Designing a minibinder for a site-specific DNA-methyltransferase

The target was a site-specific DNA-methyltransferase: MSGGFAAFNTITDIILKYDPGQKKPAAKSKAKKASADASTYEPISSVWEGQDGELLEVMLKFYATIPPEPILDSTYNGGRFWKGSTRDVVSMDIDPQYKPMIVGDNRKMKGVQSARFGVVVYDPPHVGPQGRDKSRKRFDVDFGATMECGGNQDWNLSYLYPPFLKQAKRVLKPNGLLLAKITDMVNNHKSKWPHCDFMRMAEEAGFTVCDLIVKVRKGPMVSTKWKKAHHARKRHCFWIVCRNGDACEG

The binder began as: MTAMEKLYRQRTVEQLAKNIVERAEYLRIFVRKLRAGEKRVTEEHIEEIIDTIEEKARILREKLESGED

Predicted complex (target, then binder):
């Protein structure tokens, strides 16, 4: 949108043509450069124990191949990911109580320009009213779900993830990142795999799914006064790393 | 007022100065990557970093002149 300034072209020419040193030795320099790149490589673990904000910073440093900012937090929820952060984050949330910069539906992203963000962060609510869940009423209002859908995992697959993924791809710059916090769940006594479905749908939307990082929550098991559970107690969630492009290297 | 301008104006003088330093470091890093032929780094990325530094500096100056933090 903003571009084409005459100073813009001049500055670019200076940057690209400036050579503060002499020509690098061809073969020796390339071999040395490859070795130096390997020695400065800071690997990322597929398992993370700690806070989401810290993990986000690690992921931004490791995966970003273009400048990551501005970042769109499409599910702001008060900004817990960014506490103490200096990142340039545009906040979006459908719930005005969190006072985001954009009160809006991340399935529509009205007024948000295409190819604007280096990163989109997505942490959708665990969907589906379950029993006497008050969130069913709010969920239907906030996301426009029909009563037939009931807010279960089928609703996520039909009405929540696909339109979000379309908008996320639109607003991301080429080779930008989508970082999504999605986990498996138990719904109506059956295990559900929304992280698998999200990864498949992201690829269908044109993303390359690069990694799944398991975040482990600290904490003891729940009270023993509950009835016997038929599933493992979940102490994890997943962060799914997607590239808006054909390859994970960018 | 754009969302980005609103974001920058919410920051204190010290926070804006720190952000400018961080964006200058981006400039150094991504200029090097562009000159090294990094496949996905473009001239437009560099120009956007410059534009961001300029806007933050403008807002910082305004805050200093007004005494607003």
């Amino acid at each position: 949108m903003s571009g084409g300034f005459a100073a813009f072209n001049t500055i670019t020419d200076i940057i690209l043509k400036y050579d503060p040193g002499q020509k690098k030795p061809a073969a020796k320099s390339k071999a040395k450069k490859a070795s130096a790149d390997a020695s400065t490589y800071e690997p990322i673990s597929s398992v993370w124990e700690g806070q989401d904000g810290e993990l986000l910073e690690v992921m931004l440093k490791f995966y970003a191949t273009i400048p990551p900012e501005p970042i769109l937090d499409s599910t702001y929820n008060g900004g817990r990911f960014w506490k103490g952060s200096t990142r340039d984050v545009v906040s979006m949330d459908i719930d005005p109580q969190y006072k985001p910069m954009i009160v809006g539906d991340n399935r529509k992203m009205k007024g948000v320009q295409s190819a604007r963000f280096g990163v989109v962060v997505y942490d959708p609510p665990h969907v589906g009213p379950q029993g006497r869940d008050k969130s069913r009423k709010r969920f239907d209002v906030d996301f426009g779900a029909t009563m037939e859908c009931g807010g279960n995992q089928d609703w996520n697959l039909s009405y929540l993830y696909p339109p979000f993924l379309k908008q996320a791809k639109r607003v991301l710059k080429p080779n930008g990142l989508l970082l999504a916090k999605i986990t498996d769940m138990v719904n109506n006594h059956k295990s559900k795999w929304p992280h698998c479905d999200f990864m498949r749908m992201a690829e269908e939307a044109g993303f390359t799914v690069c990694d799944l990082i398991v975040k482990v929550r600290k904490g003891p098991m729940v009270s023993t006064k509950w009835k016997k559970a038929h599933h493992a107690r979940k102490r994890h969630c997943f962060w799914i790393v997607c590239r808006n492009g054909d390859a994970c290297e960018g | 007022m754009t969302a980005m301008e609103k974001l920058y104006r919410q920051r204190t003088v010290e926070q804006l100065a720190k952000n400018i330093v961080e964006r200058a470091e981006y400039l150094r890093i991504f200029v090097r990557k562009l000159r090294a032929g990094e496949k996905r780094v473009t001239e437009e990325h560099i120009e956007e970093i410059i534009d961001t530094i300029e806007e933050k500096a403008r807002i910082l100056r305004e805050k200093l002149e007004s005494g607003e933090d």

All structures and binding effects here, however believable, were computed and not measured.

1. The first round made the substitution H45D in the starting design, our first template, and predicted binding strength seemed far lower. His45, in the binder's third helix, had rested against the target's Ile66 and Pro67. Aspartate reached only Pro67, the binder shifted, and its Tyr26 let go of the target's Glu69. A short, charged side chain was probably a poor cover for this nonpolar loop. The template stayed as it was.

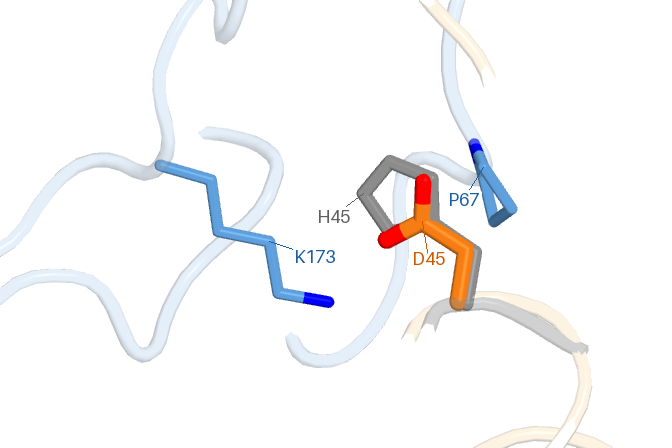
H45D near target Pro67 and Lys173, with the old binder laid onto the new pose, the old side chain gray, the new one orange and target residues blue. Throughout, dashed lines are the polar contacts of just the one model drawn; the text counts only contacts that most of the models share.

2. Next came A3I, and its predicted affinity for the target was higher than the template's. Ala3, in the binder's first helix, had only grazed the target's Val90 and Met101. Isoleucine packed against both and reached the target's Ile102 too, as the binder settled into a different position. The added hydrophobic contact apparently outweighed a lost hydrogen bond between binder Tyr26 and target Glu69. This variant became the template.

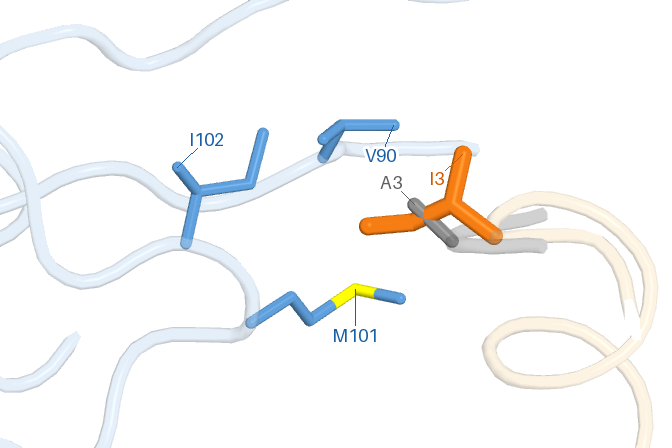
A3I with target Val90, Met101 and Ile102.

3. For the Y8N variant, binding was predicted to persist about unchanged. Tyr8, in the binder's first helix, merely brushed the target's Asp88, and asparagine did the same, so there was little to lose at this position. Elsewhere, the salt bridge from binder Arg23 to target Asp88 disappeared without evident cost. The template kept its tyrosine.

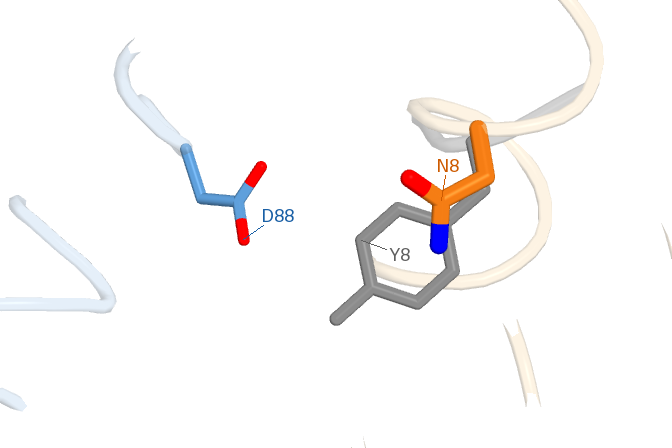
Y8N beside target Asp88, with the old binder laid onto the new pose.

4. It seemed that R35F left the computed affinity about where it was. Arg35, in the binder's second helix, had no lasting partner on the target, whereas phenylalanine leaned on the target's Ile15. An aromatic ring suits an aliphatic neighbor, yet this extra contact brought no clear benefit, and the substitution was not carried forward.

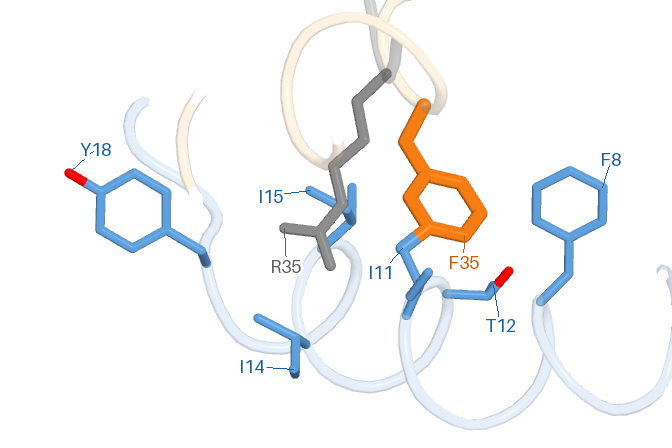
R35F with target residues including Ile11, Thr12, Ile15 and Tyr18.

5. Swapped into the template together, L7F and Q10I severely impaired predicted binding. Both sat in the binder's first helix. Leu7 had fitted against the target's Asp88, Val89 and Met101, and phenylalanine missed Val89. Binder Gln10 had skimmed target Met101, while isoleucine made no stable contact. The binder also moved, and its Arg11 lost a salt bridge to target Asp88. The ring may have fitted badly, but the two substitutions were not separated, and both were dropped.

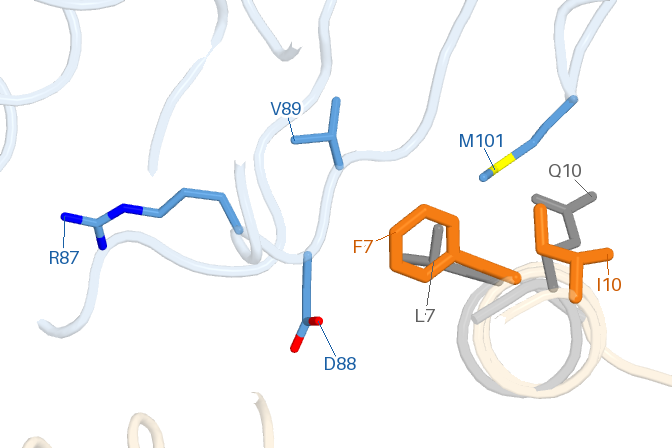
L7F and Q10I with target Arg87, Asp88, Val89 and Met101.

6. For R28L, modelled affinity relative to the template stayed roughly level. At position 28, in the binder's second helix, neither arginine nor leucine held any steady contact with the target. Exchanging a charge for a hydrophobic group presumably mattered little because neither had a partner, and Arg28 remained in the template.

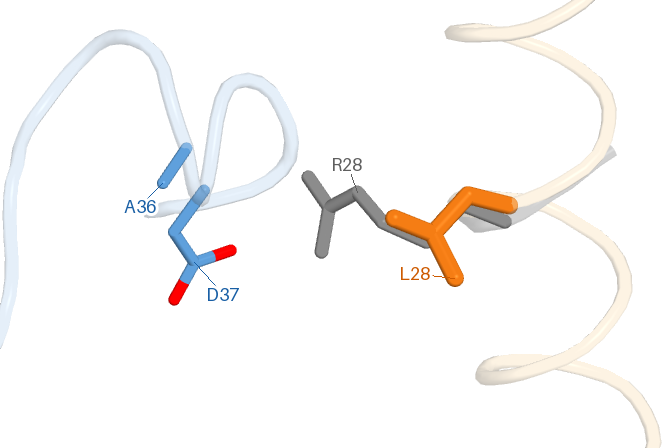
R28L with target Ala36 and Asp37.

7. Predicted binding strength for the E43I variant seemed on a par with the template's. Glu43, in the binder's third helix, did not consistently engage the target. Neither did isoleucine, and no contacts changed elsewhere. Simply making the binder greasier at this spot appeared to offer nothing, so the substitution was set aside.

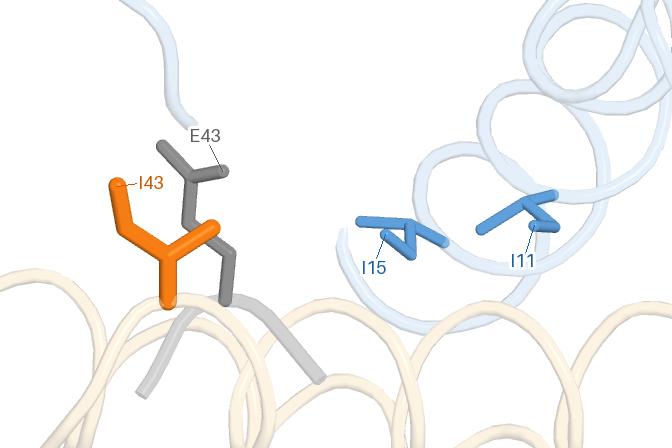
E43I with target Ile11 and Ile15.

8. Then came L7H, with a computed affinity far below the template's. Where the binder's Leu7 had touched the target's Asp88, Val89 and Met101, histidine kept only Met101, and the binder shifted. Together with round 5, this suggested that the site preferred leucine's branched aliphatic shape to a flat ring, whether polar or not. The leucine stayed.

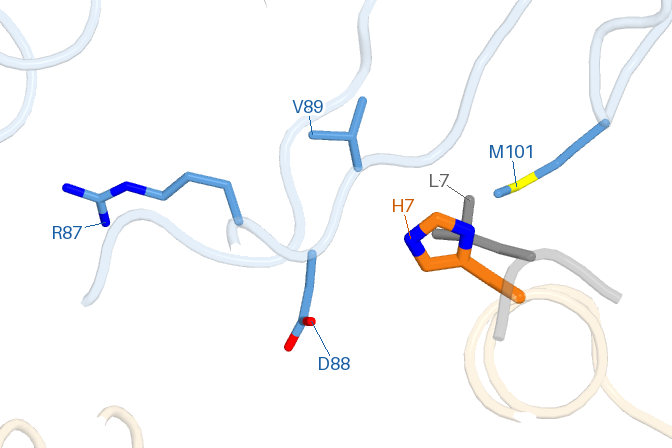
L7H with target Arg87, Asp88, Val89 and Met101.

9. With R28K, binding to the target was expected to remain much the same. Lysine preserved the charge at binder position 28 and, like arginine, found no regular partner. The pose moved, and binder Leu7 slipped off target Val89, as it had in rounds 3 and 6, so that single contact seemed dispensable. The template was unchanged.

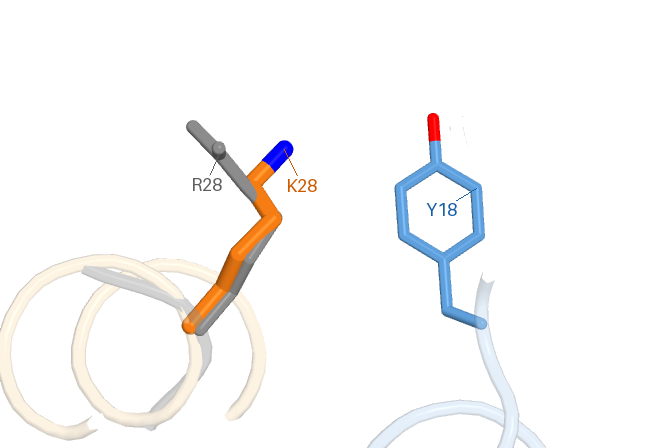
R28K with target Tyr18, the old binder superimposed on the new pose.

10. It appeared that F30M and E48D together left predicted affinity far lower. Phe30, in the binder's second helix, had covered the target's Ile66 and Pro67, but methionine touched only Pro67. In the third helix, Asp48 kept the salt bridge that Glu48 had made to target Lys173. The binder shifted, losing among other contacts the hydrogen bond from its Tyr26 to target Arg87. The missing ring was a plausible cause, although the shorter acid could also have pulled the binder out of place. Neither substitution was kept.

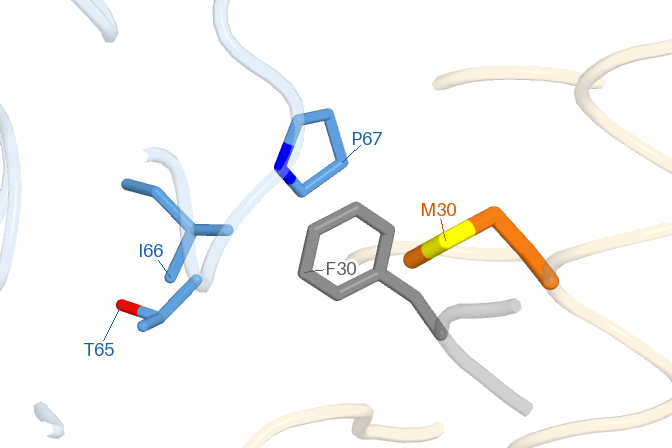
F30M with target Thr65, Ile66 and Pro67.

11. Introduced into the template alone, F30D greatly weakened predicted binding. The binder could no longer be placed on the target with confidence, so there were no new contacts to interpret. Its Phe30 had lain against target Ile66 and Pro67, and a small carboxylate would likely forfeit that packing while resisting burial. The template retained phenylalanine.

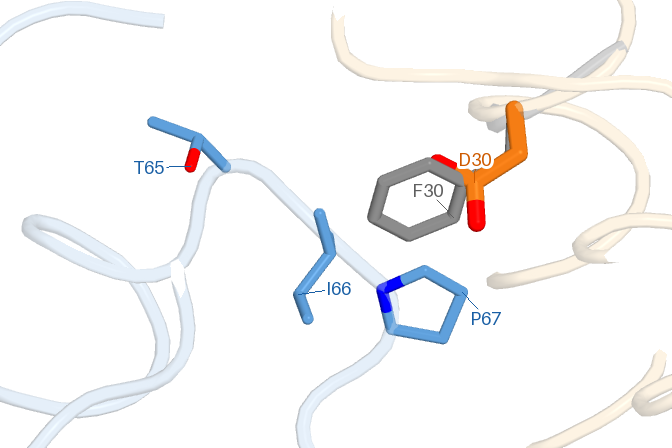
F30D with target Thr65, Ile66 and Pro67, the variant laid onto the earlier design's pose.

12. For T52S, predicted affinity relative to the template rose. Thr52, in the binder's third helix, had scarcely reached the target's Asp88, and the same was true of serine, which is one methyl group smaller. Elsewhere, binder Arg11 gained a hydrogen bond to the backbone of target Thr86, while binder Arg23 lost its salt bridge to target Asp88 and approached the target's similarly charged Arg87. These mixed changes did not explain the gain. The variant, carrying A3I and T52S, became the template.

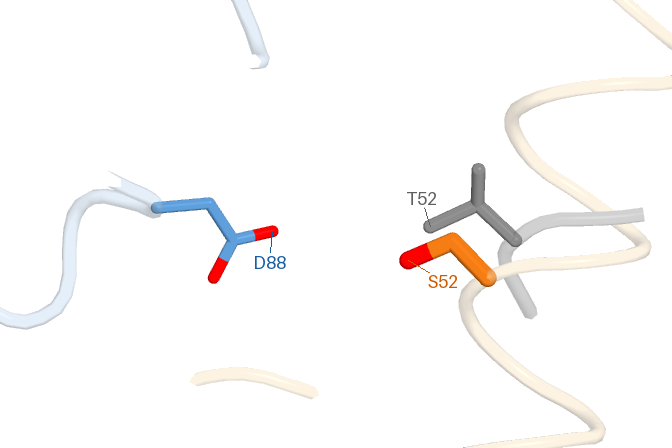
T52S beside target Asp88.

13. With H45W and K56Y, both in the binder's third helix, modelled binding strength seemed far lower than the template's. Tryptophan kept histidine's contact with target Ile66 but exchanged the target's Pro67 for Lys173. Tyrosine replaced lysine's salt bridge to target Asp88 with a hydrogen bond and packing. The binder moved, and its Lys18 and Glu22 lost contacts with target Thr86. Added bulk, lost charge or both could have been responsible, and the pair was discarded.

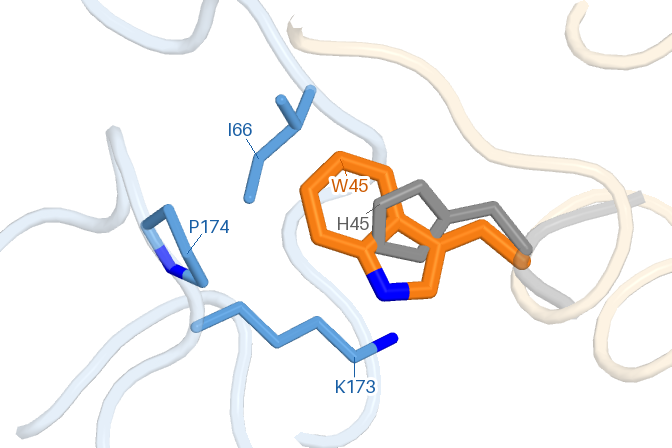
H45W with target Ile66, Lys173 and Pro174, the old binder laid onto the new pose.

14. The next variant, F30Y, had a predicted affinity similar to the template's. Tyrosine preserved the packing of binder Phe30 against target Ile66 and Pro67, and added a hydrogen bond to the backbone of that isoleucine. Set beside methionine and aspartate, it suggested that the aromatic ring was the useful feature, with the hydroxyl merely tolerated. The substitution was not adopted.

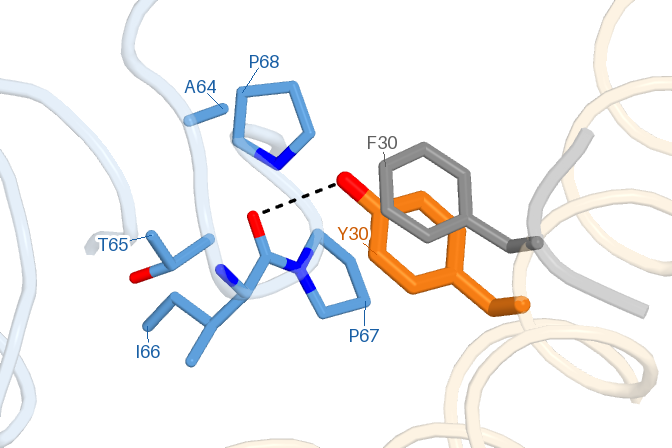
F30Y with target residues Ala64 through Pro68.

15. For R40Y, binding was predicted to carry on essentially unchanged. Arg40, in a binder loop, had packed against and hydrogen-bonded to the target's Asn175, while lying near the positive charge of target Arg243. Tyrosine rested on the target's Asn175 and Gly250 and bonded to the latter's backbone. One set of contacts apparently stood in for the other, and the template kept arginine.

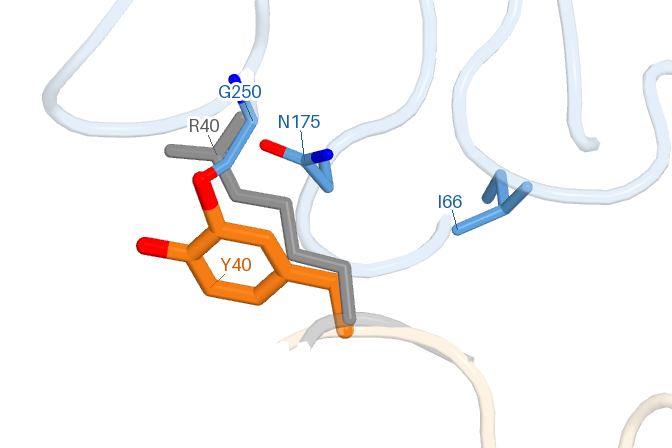
R40Y with target Ile66, Asn175 and Gly250, the old binder superimposed on the new pose.

16. It seemed that K56E left the computed affinity lower. The binder's Lys56 had formed a salt bridge with the target's Asp88, and glutamate put a negative charge beside that same acid. The pose shifted, and binder Arg11 and Asn19 lost their hydrogen bonds to the backbone of target Thr86. Turning attraction into repulsion was the likely cause, and lysine was retained.

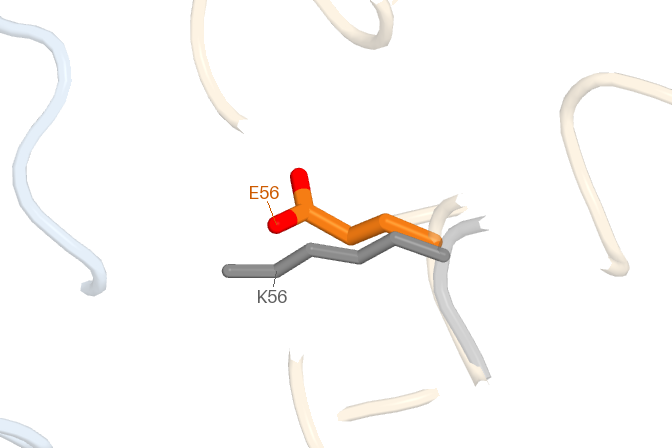
K56E with the old binder laid onto the new pose and no target residue near enough to draw.

17. Swapped into the template together, R11F and N19S boosted predicted binding. Arg11, in a binder loop, had bonded to the backbone of target Thr86 and Arg87 and paired with target Asp88, whereas phenylalanine simply lay against Thr86. In the binder's second helix, Ser19 kept asparagine's hydrogen bond to the Thr86 backbone but not the one to Asp88. The binder repositioned, bringing its Tyr8 onto target Asp88 and its Gln15 onto target Thr86. New packing may have repaid the lost polar bonds, though neither substitution could be credited alone. Both entered the template.

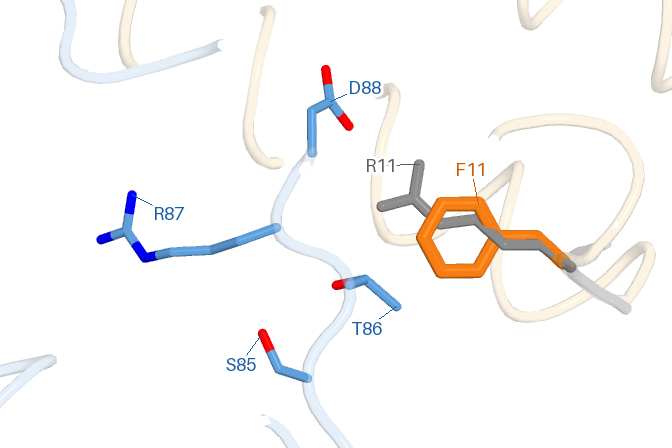
R11F with target Ser85, Thr86, Arg87 and Asp88, the old binder laid onto the new pose.

18. For Q15H, expected affinity relative to the template stayed about level. Histidine, in the binder's second helix, leaned on target Thr86 just as glutamine had. The pose shifted, however, and binder Tyr8 came away from target Asp88, as did binder Phe11 from target Thr86. That these losses came with no net penalty cautioned against explaining the previous round by those contacts alone. Glutamine was kept.

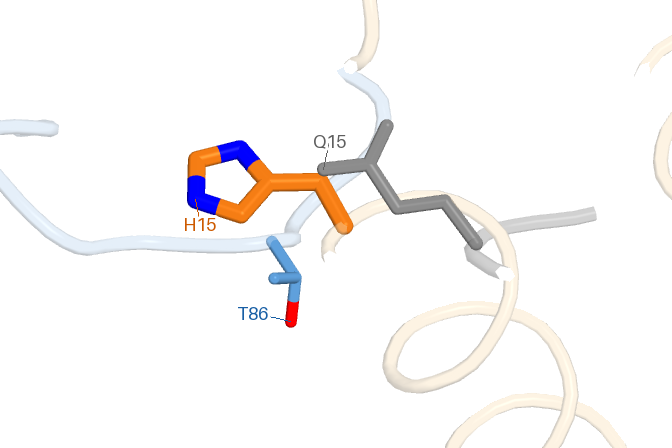
Q15H beside target Thr86.

The best design came from round 17, carried A3I, R11F, N19S and T52S, and was predicted to bind far better than the starting design.

Its sequence was: MTIMEKLYRQFTVEQLAKSIVERAEYLRIFVRKLRAGEKRVTEEHIEEIIDSIEEKARILREKLESGED

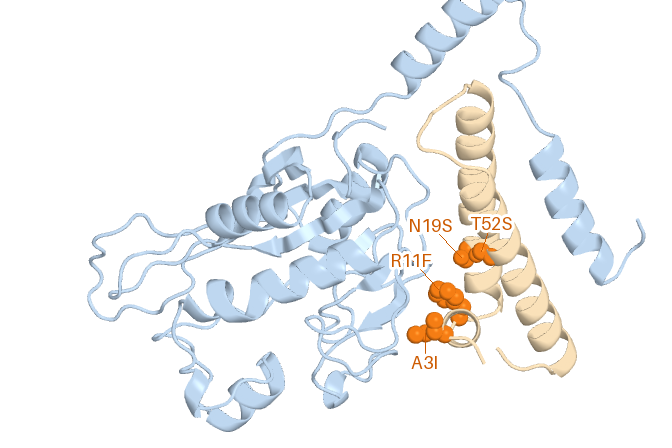
The whole final complex, with the target pale blue, the binder pale orange and the side chains that differ from the start as orange spheres.

So what did this target want from a binder? The predictions favored well-fitted packing on two nonpolar patches. At the target's Val89, Val90, Met101 and Ile102, that meant branched aliphatic side chains, the binder's Ile3 and Leu7. At the target's Ile66 and Pro67, it meant phenylalanine or tyrosine at binder position 30 and histidine at 45, with the binder's Ile49, which was never varied, alongside.

Around the target's Thr86 and Asp88, the predictions favored a positive charge at binder position 56, a small serine at 52, which hydrogen-bonded to Asp88 in the final model, and the binder's Phe11 and Ser19 taken as a pair. That model also linked binder Glu22 to target Thr86, binder Arg23 to target Glu69 and Asp88, binder Tyr26 to target Arg87, and binder Glu48 to target Lys173, although none of these positions was tested alone.

The substitutions tried at binder positions 8, 15, 28, 35, 40 and 43 made little predicted difference, even when they added a contact. The things to avoid, by these predictions, were acids at binder positions 30, 45 and 56, histidine at 7 and, less certainly because each came with a second substitution, phenylalanine at 7, methionine at 30, tryptophan at 45 and tyrosine at 56.